# Editing a nanobody against the ribonuclease VapC

The target is VapC, a bacterial ribonuclease from a family known as the toxins of toxin–antitoxin systems. The sequence shown may be one domain of the protein.

Target sequence: MQSVLVDTSVWIDYFGGGARSAALETLIDDNLIVTNELILAELLPYLKIRRQLTVISLLETVRRLPLLIDWQDIIAMQIRCLRSGANGVGIPDLVIAQNALSGAGAIYSLDKHFQLIKRVCPRLVLFA

The site combines helical residues (T8, S9, I12, D13, F15, G16, E42, Y46 and R50) with loop residues (G17, G18, A19, R20, Q52 and L110). It offers a mixture of nonpolar side chains, charges and glycine-rich backbone.

The binder is a nanobody (VHH) of 112 residues, with three variable loops, CDR1 to CDR3, set on a framework.

Starting sequence: EVQLVESGGGLVQAGGSLRLSCVASGIDVEDGLLAWYRQPPGNERDWVATIFASYIGYADSVKGRFTVSRDNAKNTLYLQMNSLEPEDTATYYCWDVGSQIWGQGTLVTVSS

This is the structural model for those sequences.
């Protein structure tokens, strides 16, 4: 049984009732989801300003992978992305991918950048 | 108290365009987690699009044809609908996720 790192895009779709996050409910029920501080930093500020207490409480109970960044590996990954023509991949995407590779079984994301990252990091598993 | 009022619906021929508005009070659309839904006649409400901060997501059926935007000065959420098809006929609603408040809806009818 492998954990799934759920990124910001899936959470936003889920809160808005969208169809692309349909698997998230099952993953939550099975206790398979994880997050990290980067993903939470992207979500929590707006939710707290809007006082979305139930949503905040859910996010704060999700298990957190330690966000330990190997910056030399991030640099190497970006070099491989640039050499392969994947020029739109940002550093936050690479940090999330590295976190998934080291601490999760898969990443669940609606962002196409992770498909690009997988081309240079074949070990990255994308939740389907 | 949160209130959402949709407008801009009407009758349009296939291939045409409409822009829907959702005027908000009690919340700021700039910071909101907001969605557009539609309810075709005799059917359940279907998700259309969600906006939060810089994120905008679209249902596959409308991607490339519909665009969500905000006018923060008017506290208004927009749905620009292009290349309309008869299947887009529905009552369109905006929804504030945080308060769980829906607007009253605006009817869009696309004729062939």
């Amino acid at each position: 049984m492998q954990s799934v790192l759920v990124d910001t895009s899936v959470w936003i779709d889920y809160f808005g009732g969208g169809a692309r996050s349909a698997a998230l409910e099952t993953l939550i029920d099975d206790n398979l989801i994880v997050t990290n501080e980067l993903i939470l930093a992207e979500l929590l500020p707006y939710l707290k300003i809007r006082r979305q207490l139930t949503v905040i409480s859910l996010l704060e109970t999700v298990r957190r992978l330690p966000l330990l960044i190997d910056w030399q590996d991030i640099i190497a990954m970006q070099i491989r992305c640039l050499r392969s023509g994947a020029n739109g991949v940002g550093i936050p995407d690479l940090v999330i991918a590295q976190n998934a590779l080291s601490g999760a079984g898969a990443i669940y994301s609606l962002d196409k950048h992770f498909q690009l990252i997988k081309r240079v990091c074949p070990r990255l598993v994308l939740f389907a | 108290e949160v209130q959402l009022v949709e407008s801009g619906g009407g009758l349009v021929q296939a291939g045409g365009s409409l822009r829907l508005s959702c005027v908000a009070s009690g919340i700021d659309v700039e910071d909101g987690l907001l969605a557009w839904y539609r309810q075709p006649p005799g059917n359940e409400r279907d998700w259309v699009a969600t906006i939060f901060a810089s994120y905008i997501g679209y249902a596959d059926s409308v991607k490339g044809r519909f665009t969500v935007s905000r006018d923060n000065a008017k506290n208004t959420l927009y749905l620009q609908m292009n290349s309309l098809e008869p299947e887009d006929t529905a009552t369109y609603y905006c929804w504030d996720v945080g308060s769980q408040i829906w607007g009253q809806g605006t009817l869009v009818t696309v004729s062939s």

Both chains are numbered sequentially, without an antibody numbering scheme. Every structure and binding change here is a computational prediction, not an experimental observation. Each mutant is compared with the parent, meaning the best design so far. The first parent is the starting design, which the model cannot place on the target with confidence.

## I to G at position 27

Changing I to G at position 27, in CDR1, reduces predicted binding. Neither version docks reliably, so contacts cannot explain the drop. Glycine removes a nonpolar side chain and frees the backbone, which may leave the loop less well supported. The parent keeps I27.

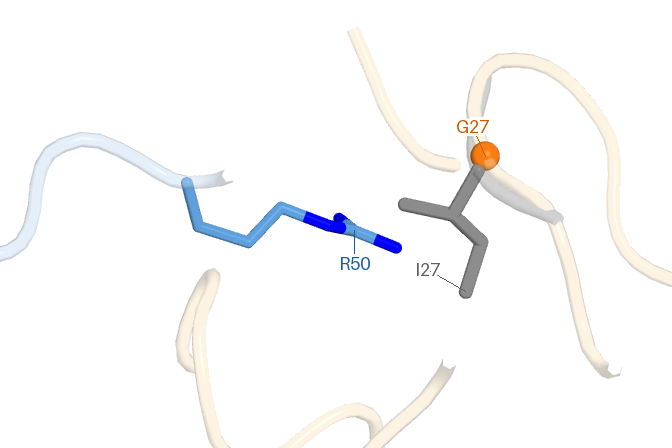
I to G at position 27 near target R50, with the old binder laid onto the new pose; in all close-ups the old side chain is gray, the new one orange and the target's residues blue. Each close-up shows one of several predicted models, with close polar atoms joined by dashes; the description keeps to bonds found in a majority of the models.

## F to L at position 52

The mutant with F to L at position 52, in CDR2, underperforms in silico. Its placement is as uncertain as the parent's. Leucine is still hydrophobic, so the result hints that the size or flat shape of the ring matters. F52 stays.

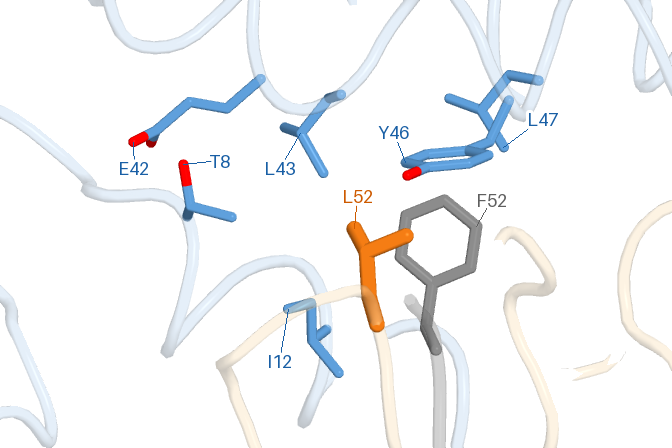
F to L at position 52, with target T8, I12, E42, L43, Y46 and L47.

## L to Q at position 33

With L to Q at position 33, in CDR1, predicted affinity falls. There is no trustworthy complex to inspect before or after. Glutamine replaces a branched hydrocarbon with a polar amide, which could be costly if the position needs to be buried. The edit is dropped.

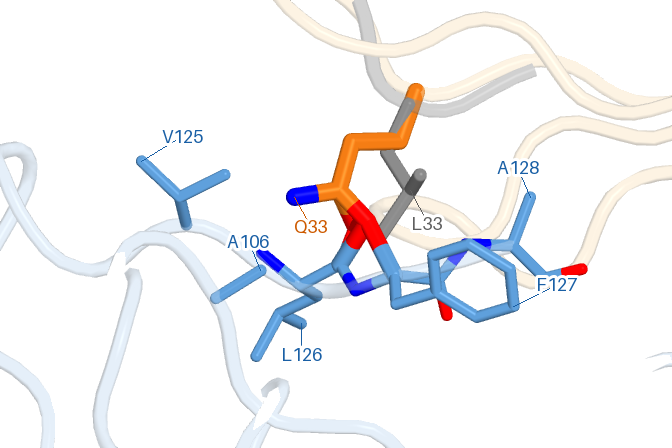
L to Q at position 33, with the old binder laid onto the new pose and target A106 and V125 to A128 drawn.

## L to R at position 33

An edit of L to R at position 33 is expected to give a weaker binder. The docking again remains unresolved. A neutral polar residue and a charged one have now both fared worse than leucine, suggesting a preference for nonpolar character. L33 is retained.

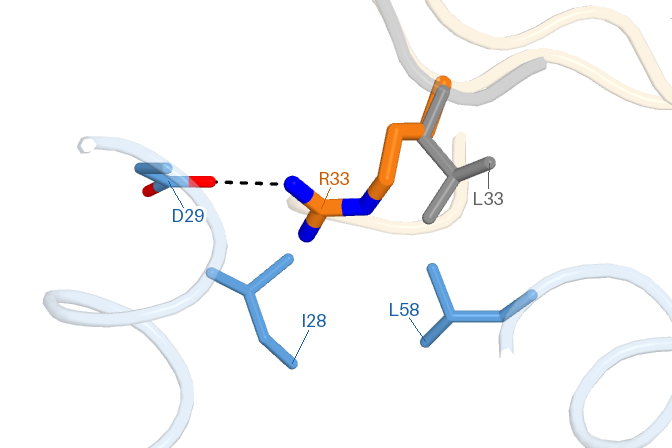
L to R at position 33, with the old binder laid onto the new pose and target I28, D29 and L58 drawn.

## D to Y at position 31

After D to Y at position 31, in CDR1, predicted binding is essentially unchanged. Trading a small acid for a large aromatic ring is a big chemical step, yet the model still finds no dependable placement. The parent stays as it is.

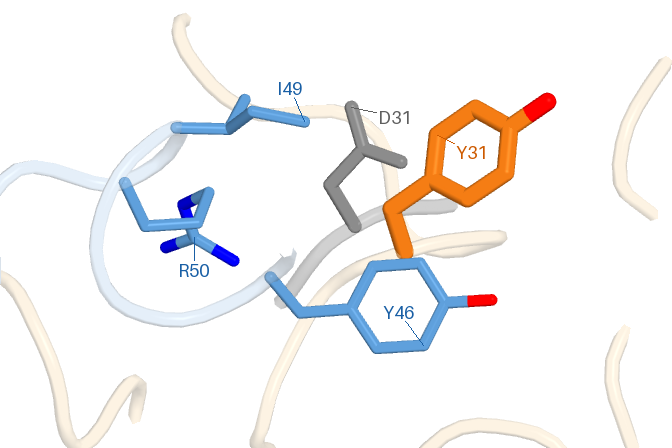
D to Y at position 31, with target Y46, I49 and R50.

## A to I at position 53

Predicted affinity rises with A to I at position 53, in CDR2. The nanobody now settles into a position where its contacts can be read, although I53 itself has no consistent partner on the target. The benefit may be indirect, with the bulky, branched side chain steadying the loop next to F52. This mutant becomes the parent.

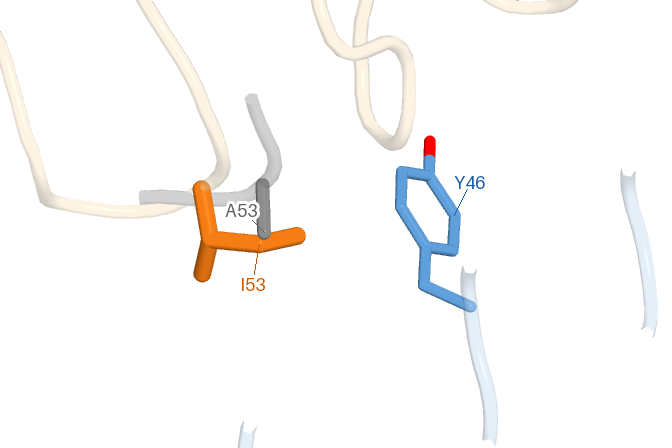
A to I at position 53, with target Y46.

## V to L at position 97

The mutant with V to L at position 97, in CDR3, scores about level with the parent in silico. V97 rests against target F15, whereas L97 only grazes F15 and Q52. Both side chains are nonpolar, and the longer one seems to add no useful fit. V97 stays.

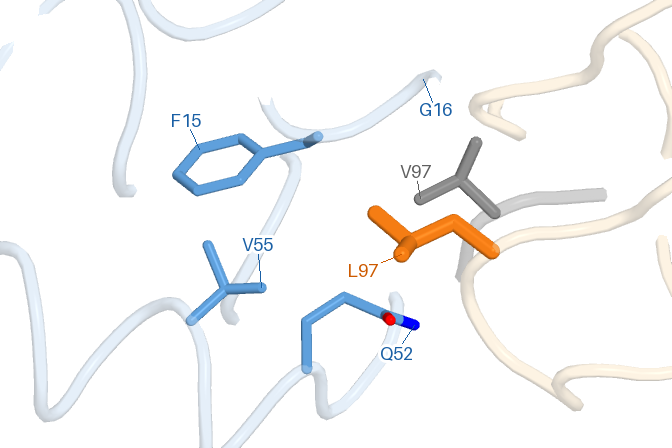
V to L at position 97, with target F15, G16, Q52 and V55.

## G to V at position 98

Changing G to V at position 98, in CDR3, lowers predicted affinity. The backbone of G98 forms a hydrogen bond with target Q52, but with valine the model loses confidence in the whole arrangement. Glycine allows close approaches and backbone angles that valine does not, and either could matter here. G98 is kept.

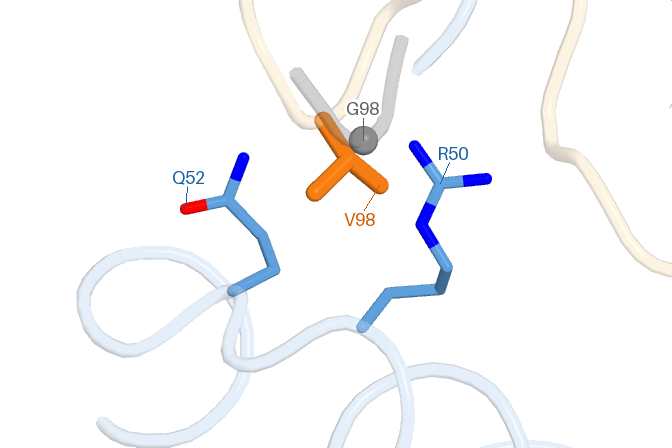
G to V at position 98, with target R50 and Q52.

## G to I at position 57

With G to I at position 57, in CDR2, predicted binding is greatly improved. G57 makes no lasting contact, while I57 lies against target I12, D13 and L110. Hydrogen bonds also appear elsewhere: from binder Y37 to the backbone of target G17, from binder Y55 to target E42, and from the backbone of binder Y58 to target R20.

The likely reading is that isoleucine fills vacant space beside two nonpolar target residues, seating the nanobody so that other groups meet their partners. This mutant, carrying I53 and I57, becomes the parent.

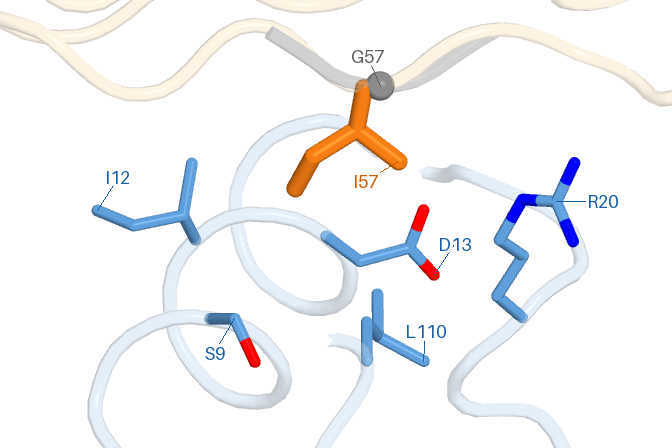
G to I at position 57, with target S9, I12, D13, R20 and L110.

## Y to P at position 55

The edit Y to P at position 55, in CDR2, yields a mutant that underperforms in silico. Y55 covers target T8, S9, I12 and E42 and hydrogen-bonds to E42. P55 maintains none of this, and the nanobody shifts on the target.

Binder L33 leaves target F15, and binder Y37 gives up its hydrogen bonds to the backbone of target G16 and G17, instead touching and hydrogen-bonding to D13. The backbone of binder G26 gains a hydrogen bond to target R50. These new contacts apparently do not make up for the lost ones, and proline may also distort the loop. Y55 stays.

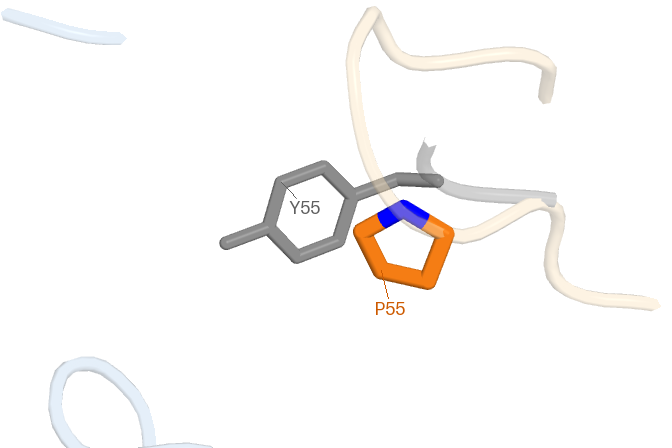
Y to P at position 55, with the old binder laid onto the new pose and no target residue close enough to draw.

## D to Q at position 31

Making the edit D to Q at position 31 gives a mutant that outperforms the parent in silico. D31 sits against target Y46 and forms a salt bridge with R50, while Q31 merely brushes Y46. Binder Y37 also loses its hydrogen bond to target G17, and binder Y55 its contact with target I12.

These losses do not explain the gain. Together with the neutral result for tyrosine in an earlier parent, the outcome suggests that an acid is dispensable here. Q31 joins I53 and I57 in the new parent.

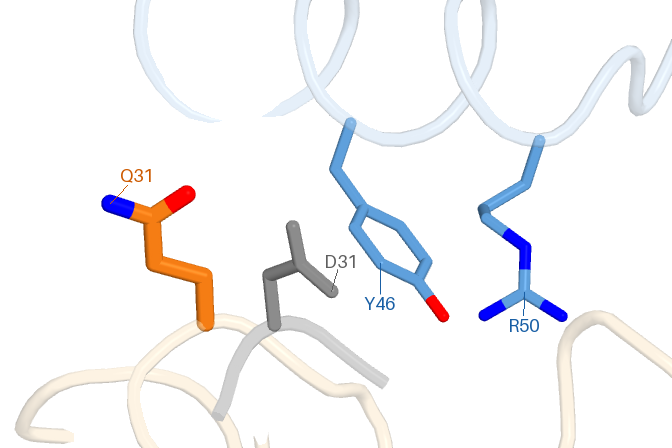
D to Q at position 31, with target Y46 and R50.

## F to E at position 52

Predicted affinity falls sharply with F to E at position 52. The F52 ring nestles against target I12 and Y46, and the glutamate mutant can no longer be placed reliably. Burying a charge against that largely nonpolar surface is probably costly. Since leucine also fell short earlier, the position seems to favor a large aromatic group. F52 remains.

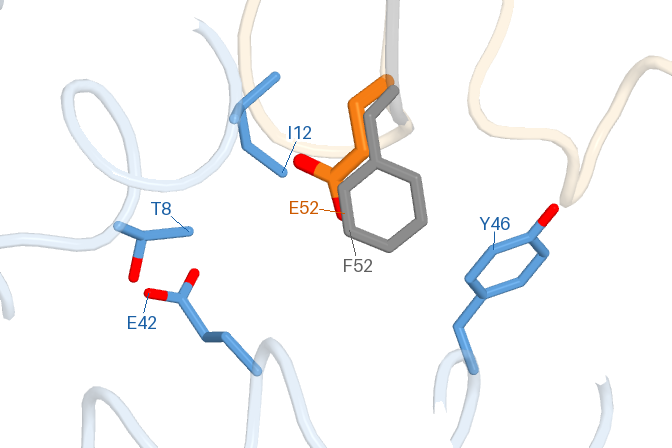
F to E at position 52, with the mutant laid onto the earlier design's pose and target T8, I12, E42 and Y46 drawn.

## I to L at position 27

Swapping I to L at position 27 leaves predicted binding about the same. Each residue makes only glancing contact with target R50. Given the earlier drop with glycine, nonpolar bulk may help the loop while its exact branching matters little. The parent keeps I27.

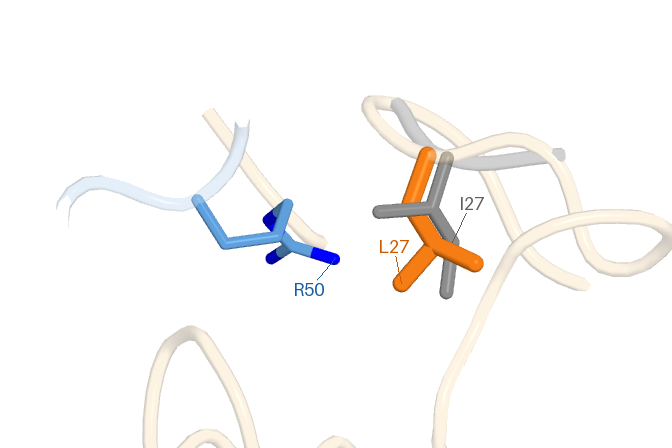
I to L at position 27, with target R50.

## L to N at position 33

The mutant with L to N at position 33 is expected to be a much weaker binder. L33 fits against target I12, F15 and Y46, but with asparagine no convincing complex emerges. That hydrophobic patch offers a plausible reason why N, Q and R all fare poorly: each brings a polar group that is costly to remove from water. L33 stays.

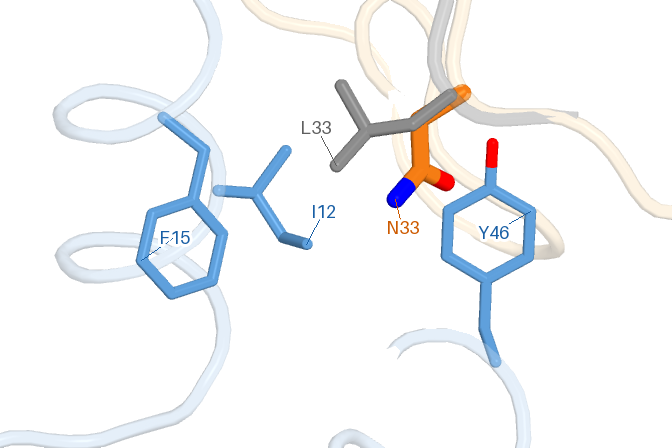
L to N at position 33, with the mutant laid onto the earlier design's pose and target I12, F15 and Y46 drawn.

## A to T at position 59

For A to T at position 59, in CDR2, predicted affinity holds steady. A59 just reaches target R20, T59 has no regular contact, and binder W47 loses its packing against target G17. The added hydroxyl finds no target partner, and the small losses seem to matter little. A59 is kept.

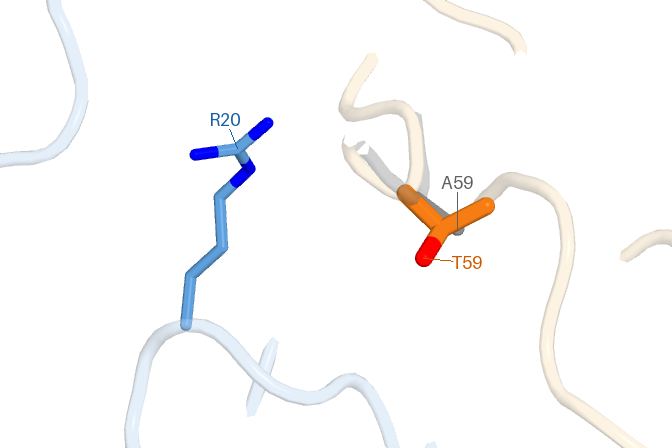
A to T at position 59, with target R20.

## G to L at position 32

With G to L at position 32, in CDR1, the mutant scores roughly even with the parent in silico. A faint contact with target Y46 gives way to one with R50, and binder I27 now leans on R50. Binder Y37 regains its hydrogen bond to target G17, and binder Y55 its contact with target I12. These additions bring no clear predicted benefit, so G32 stays.

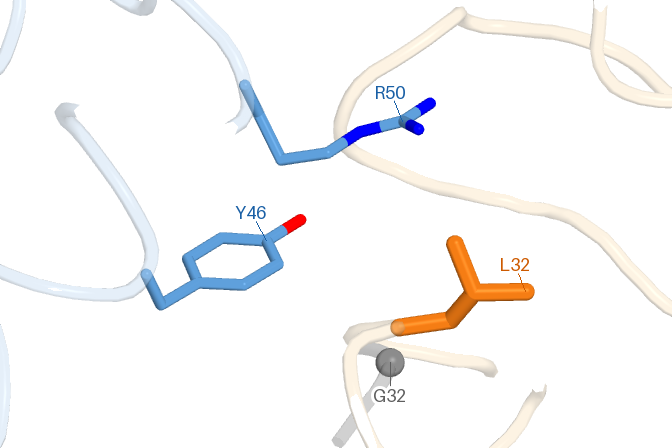
G to L at position 32, with target Y46 and R50.

## The resulting design

The best design carries A to I at position 53, G to I at position 57 and D to Q at position 31. Its predicted binding is far better than that of the starting nanobody, and its interface is modelled with confidence.

Final sequence: EVQLVESGGGLVQAGGSLRLSCVASGIDVEQGLLAWYRQPPGNERDWVATIFISYIIYADSVKGRFTVSRDNAKNTLYLQMNSLEPEDTATYYCWDVGSQIWGQGTLVTVSS

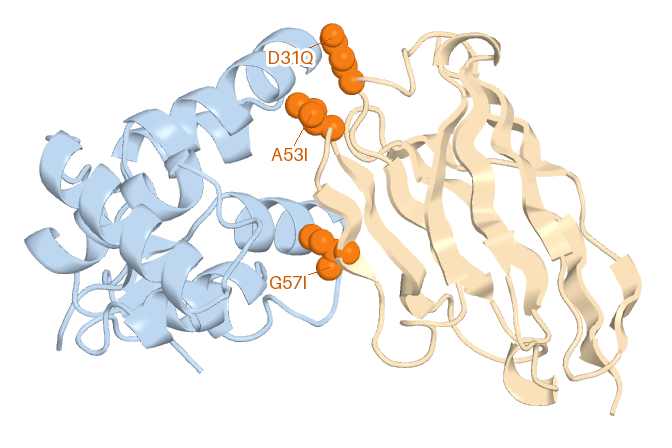
The whole final complex, with the target pale blue, the binder pale orange and the side chains that differ from the start as orange spheres.

## What VapC wants from a binder

The predictions favor nonpolar coverage around target I12. On the binder, this means leucine at 33 against I12, F15 and Y46, an aromatic ring at 52 against I12 and Y46, and isoleucine at 57 against I12, D13 and L110. Tyrosine at 55 adds packing and a hydrogen bond to target E42. In CDR3, valine or leucine suits 97, near target F15, and glycine at 98 offers its backbone to target Q52. Isoleucine at 53 and glutamine at 31 are favored despite little direct contact.

Other modelled contacts are untested by edits. Binder Y37, W47 and W95 meet the target stretch from G16 to A19. Binder D96 pairs with target R50, while D60 and the Y58 backbone engage target R20. Binder K63 places a like charge near R20, a possible liability.

The predictions argue against polar or charged residues at 33, leucine or an acid at 52, proline at 55, valine at 98 and glycine at 27. They also caution against judging an edit by its contacts alone, since a design can lose a salt bridge and still rise in predicted affinity.